# Substitutions in a nanobody against a bacterial methyltransferase

A lysine on a surface loop, just beyond a proline, marks the site where this nanobody (VHH) is modelled on its target, a bacterial ubiquinone/menaquinone biosynthesis methyltransferase. All structures and binding effects described here are computed and would need testing at the bench.

Target sequence: MRQPFHDIALQYDFLNDLLSFGIHRFWKRRLVAMLLKSRPQPRLVLDIATGTGDLAALFSKKVQTTSIIPLDPCSPMMDKGKLRFPHLKNWTVGRAEALPLKSKSVSIASCAFGIRNFSARKLAFQEIARVLEPGGLFGILEIHPIPAKLRYSPFRLFWNSIVPGIGMLFKQRAAYEYLRDTGAGFISSEDMVKELAYAFKLKTHKKLLAGGLVSLMVFERINEPENNDE

Starting nanobody: QVQLVESGGGLVQPGGSLRLSCVDSRSISSDDVLNWYRQAPGKERELVAALVEGGRTLYADSVKGRFTISRDNAKNTVYLQMRDLKPEDTAVYYCNLRDDRGNPVAPWGQGTQVTVSS

Numbering is sequential along each chain and follows no antibody scheme. The starting design is the first running best.

## CDR1 and CDR3 against the target's loops

Checked in silico, N35I looks like a large downgrade in binding. Asn35 in CDR1 only grazes target Pro100, and with isoleucine the binder cannot be placed reliably. So faint an original contact does not explain the loss.

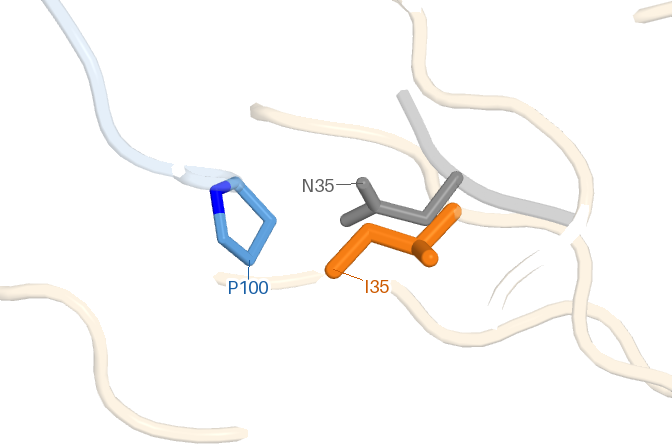
N35I beside target Pro100, with the old side chain in gray, the new one in orange and the target in blue. The close-ups each come from a single predicted structure, whose polar contacts are dashed; the description keeps to bonds found in a majority of the models.

The binder bearing D100N is predicted to engage the target far less tightly than the running best does. Asp100 in CDR3 forms a salt bridge with target Arg43, whereas the variant has no dependable pose. Asparagine is similar in size but neutral, which suggests that the charge matters in this design.

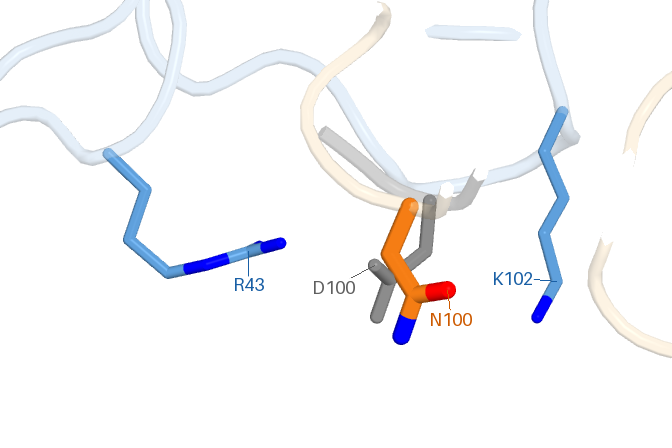
D100N with target Arg43 and Lys102.

When P104I is introduced into the running best, predicted binding improves, and the substitution is kept. Pro104 in CDR3 scarcely reaches target Asn90, while Ile104 rests against it and forms a backbone hydrogen bond to it. Replacing proline frees a backbone NH and relaxes the loop's geometry, either of which may permit that bond. Binder Glu53 also gains contact with target Lys102.

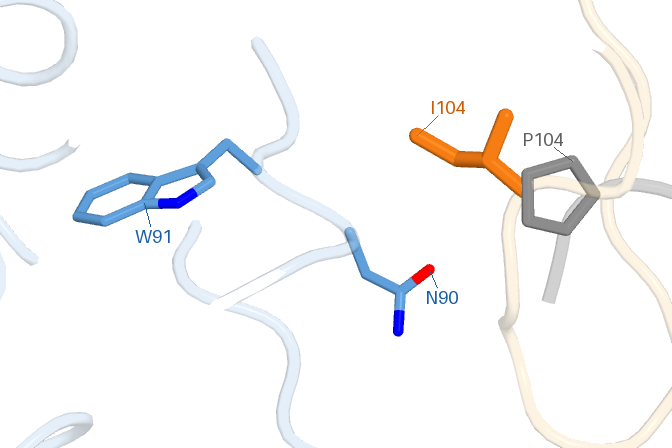
P104I with target Asn90 and Trp91.

## The CDR2 and CDR3 flanks

With L58Y, the binder appears to hold the target less tightly in the model, so leucine stays. Leu58 in CDR2 lies against target Leu99, whereas tyrosine meets Ala98 instead. The larger side chain may fit less well along this loop.

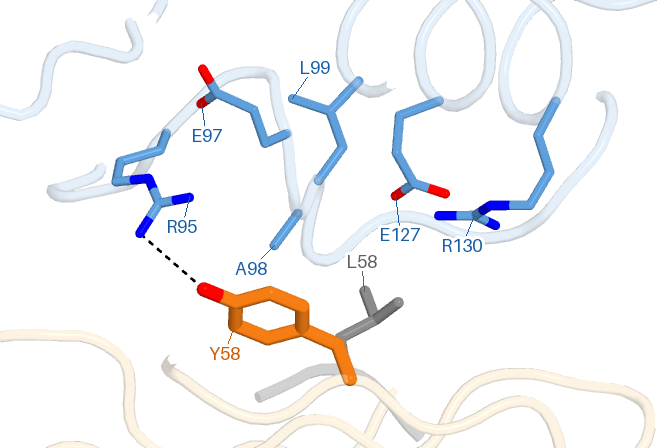
L58Y with nearby target residues, including Ala98, Leu99 and Glu127.

The binder is changed by R56G, and severe impairment of predicted binding follows. Arg56 in CDR2 makes a salt bridge with Glu127 on a target helix and leans on Arg130 despite their like charges. Glycine yields no trustworthy pose, plausibly because it removes the long side chain and loosens the loop. Arginine is retained.

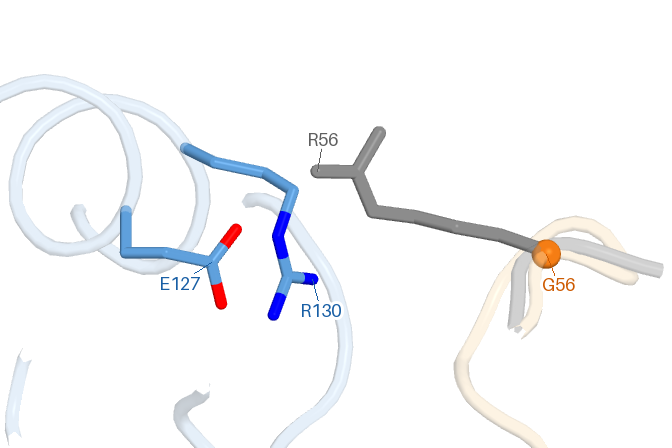
R56G laid onto the earlier design's pose, with target Glu127 and Arg130.

For A50G+R101M+I104L, computed binding goes down, and the set is discarded. Gly50 in CDR2 loses alanine's contact with target Pro100. In CDR3, Met101 still touches target Arg43 and bonds to Ser67 through its backbone, but lacks arginine's hydrogen bonds to the backbone of Arg43 and Thr65. Leu104 keeps the backbone bond to target Asn90 without isoleucine's packing, and binder Asp100 loses its salt bridge. The cost cannot be assigned to any one substitution.

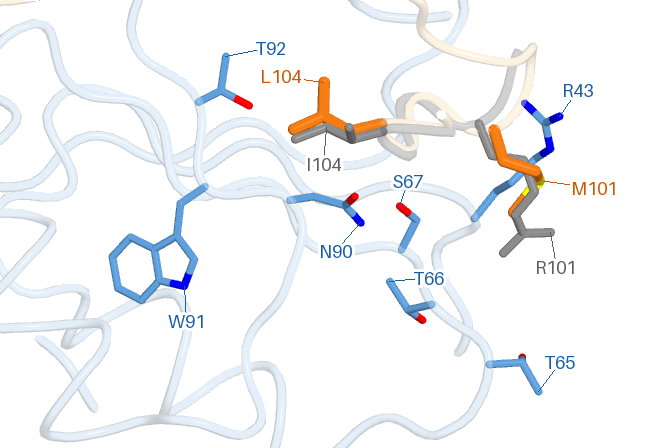
R101M+I104L with nearby target residues, including Arg43, Thr65, Ser67 and Asn90.

Checked in silico, V52I looks like an upgrade in binding and is carried forward. Val52 in CDR2 only brushes target Leu101 and Arg130, while Ile52 settles against Leu101 and Lys102. The extra carbon probably fills a gap beside the leucine and the aliphatic part of the lysine.

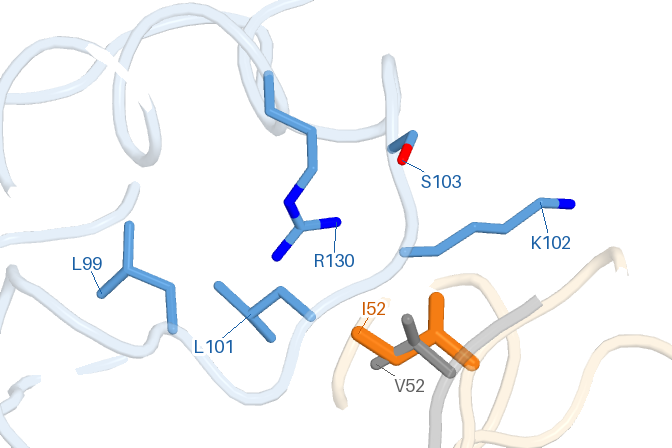
V52I with nearby target residues, including Leu101, Lys102 and Arg130.

The binder bearing N103F is expected to engage the target much less tightly than the running best does, and is dropped. Asn103 in CDR3 hydrogen-bonds to target Ser67 and Asn90, whereas phenylalanine merely lies against Ser67. Binder Arg101 also loses its bonds to target Thr65 and Ser67, suggesting that the bulky nonpolar ring disturbs a wider polar network.

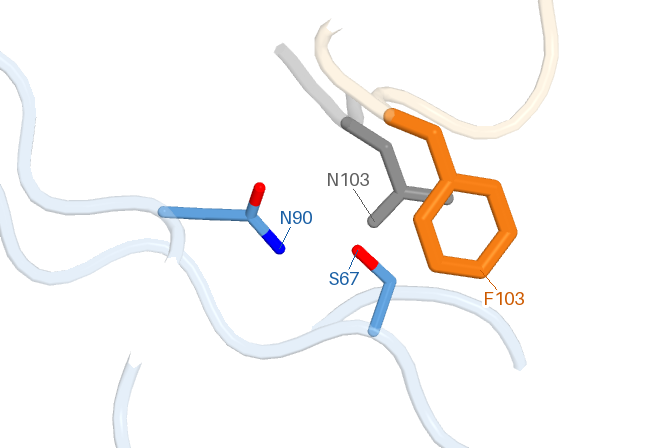
N103F with target Ser67 and Asn90.

## The tip of CDR2

When R56W is introduced into the running best, modelled binding is greatly weakened, and the substitution is rejected. Binder Arg56 now rests on target Arg130 without its earlier salt bridge, and the tryptophan variant finds no reliable placement. Aromatic rings can stack on arginine, but this rigid one seems a poor replacement for a flexible, charged chain.

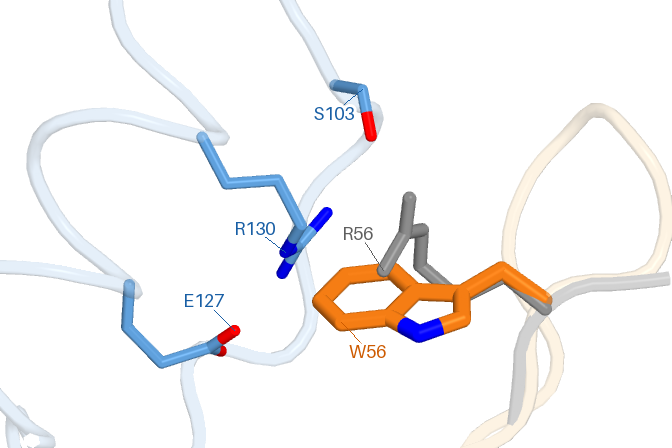
R56W laid onto the earlier design's pose, with target Ser103, Glu127 and Arg130.

With R56Y, the binder appears to bind far less tightly in the prediction, so Arg56 again remains. The nanobody adopts a different pose, in which Tyr56 meets target Phe26 and Arg29 rather than Arg130. Arginine may therefore help set the binder's orientation.

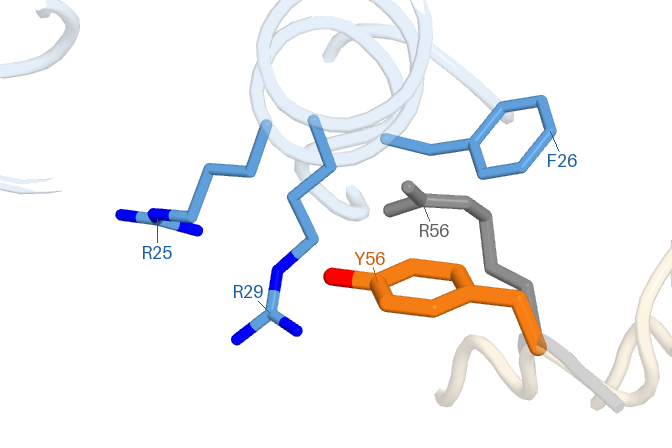
R56Y with target Arg25, Phe26 and Arg29, the old binder laid onto the new pose.

The binder is changed by G54D, and predicted binding is enhanced, giving a new running best. Neither glycine nor aspartate touches the target consistently, so the effect may act through the shape of CDR2. Binder Asp31 gains a backbone hydrogen bond to target Lys102, and binder Ile52 reaches Pro100. Meanwhile, binder Glu44, Ala50 and Glu53 lose interactions with target Ser75, Pro100 and Lys102, respectively, so the contacts offer no clear explanation.

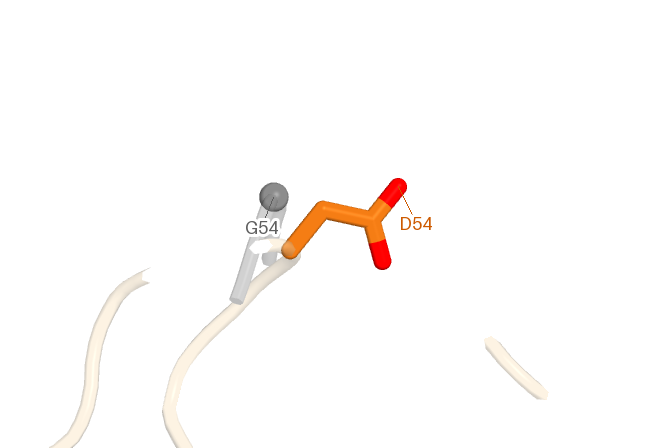
G54D, with no target residue close enough to be drawn.

## The central face and adjoining loops

For L34A, computed binding goes up, and alanine is kept. Neither residue at this CDR1 position makes lasting contact with the target, although binder Arg98 shifts its packing from target Thr92 to Leu101. Position 34 typically faces the nanobody core, so an indirect adjustment is plausible, but the contacts do not establish a cause.

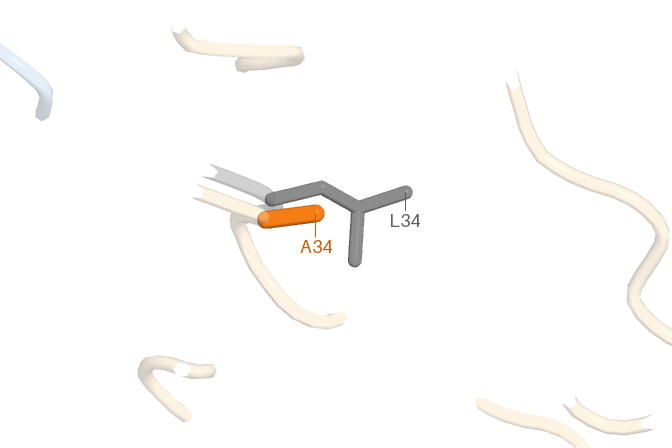
L34A, with no target residue near enough to be shown.

Checked in silico, N35I+L58H+I104M looks like an upgrade in binding, and all three substitutions are adopted. Ile35 sits against target Pro100, which asparagine hardly reaches. His58 preserves the contact that leucine now makes with target Ala98 and adds hydrogen bonds to Glu127 and the Leu99 backbone. Met104 retains the backbone bond to target Asn90 but loses the packing. Binder Arg98 returns from target Leu101 to Thr92 and gains bonds to the backbone of Asn90 and Trp91. No single substitution can be credited, and the contrast with N35I alone suggests that its effect depends on the surrounding sequence.

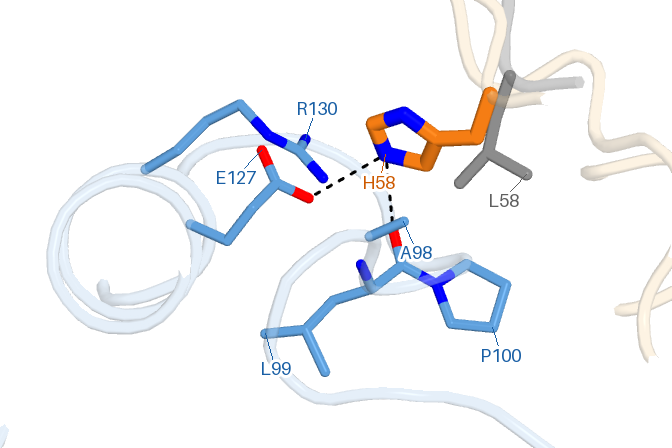
L58H with target Ala98, Leu99, Pro100, Glu127 and Arg130.

The binder bearing R98A is predicted to engage the target far less tightly than the running best does, and is set aside. Arg98 in CDR3 lies against target Thr92 and hydrogen-bonds to it and to the backbone of Asn90 and Trp91. Alanine leaves no convincing pose, probably because it lacks both the reach and the side-chain donors for these bonds.

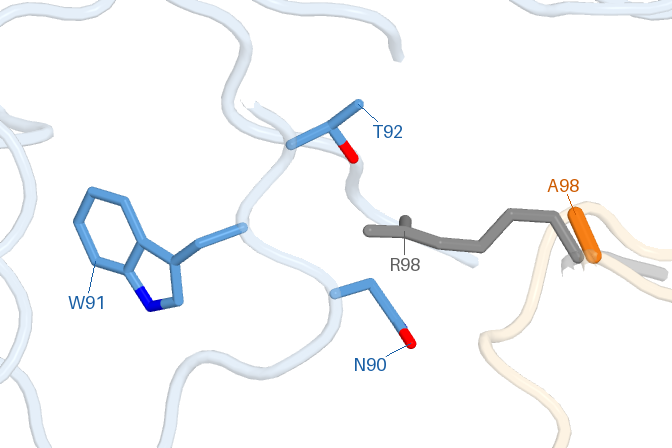
R98A laid onto the earlier design's pose, with target Asn90, Trp91 and Thr92.

## The whole interface

The best design overall carries L34A+N35I+V52I+G54D+L58H+P104M and is predicted to bind far better than the starting nanobody, with a confidently modelled interface.

Final nanobody: QVQLVESGGGLVQPGGSLRLSCVDSRSISSDDVAIWYRQAPGKERELVAALIEDGRTHYADSVKGRFTISRDNAKNTVYLQMRDLKPEDTAVYYCNLRDDRGNMVAPWGQGTQVTVSS

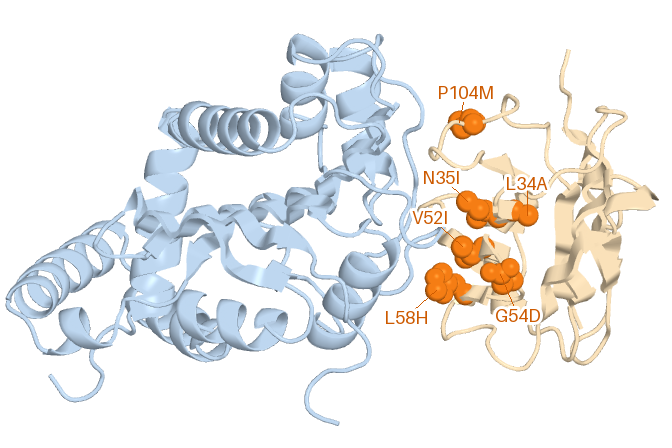
The final complex, with the target in pale blue, the binder in pale orange and side chains that differ from the start as orange spheres.

The predictions favor a binder that covers the target's Pro100–Lys102 loop with aliphatic side chains, here Val33, Ile35, Leu47 and Ile52, while binder Asp31 pairs with the lysine's charge. Around this patch they favor hydrogen bonds, often to exposed target backbone, from binder Tyr37, His58, Arg98, Arg101 and Asn103, and from the backbone of a non-proline residue at 104. Support for Ile35, His58 and Met104 comes only as a set, while Ala34 and Asp54 appear to help indirectly.

They also favor keeping binder Arg56 beside the target helix, and an acidic residue at binder position 100, although its salt bridge is absent from the final model. The changes to avoid in the binder are glycine or large aromatics at 56, tyrosine at 58, phenylalanine at 103, and truncation of Arg98.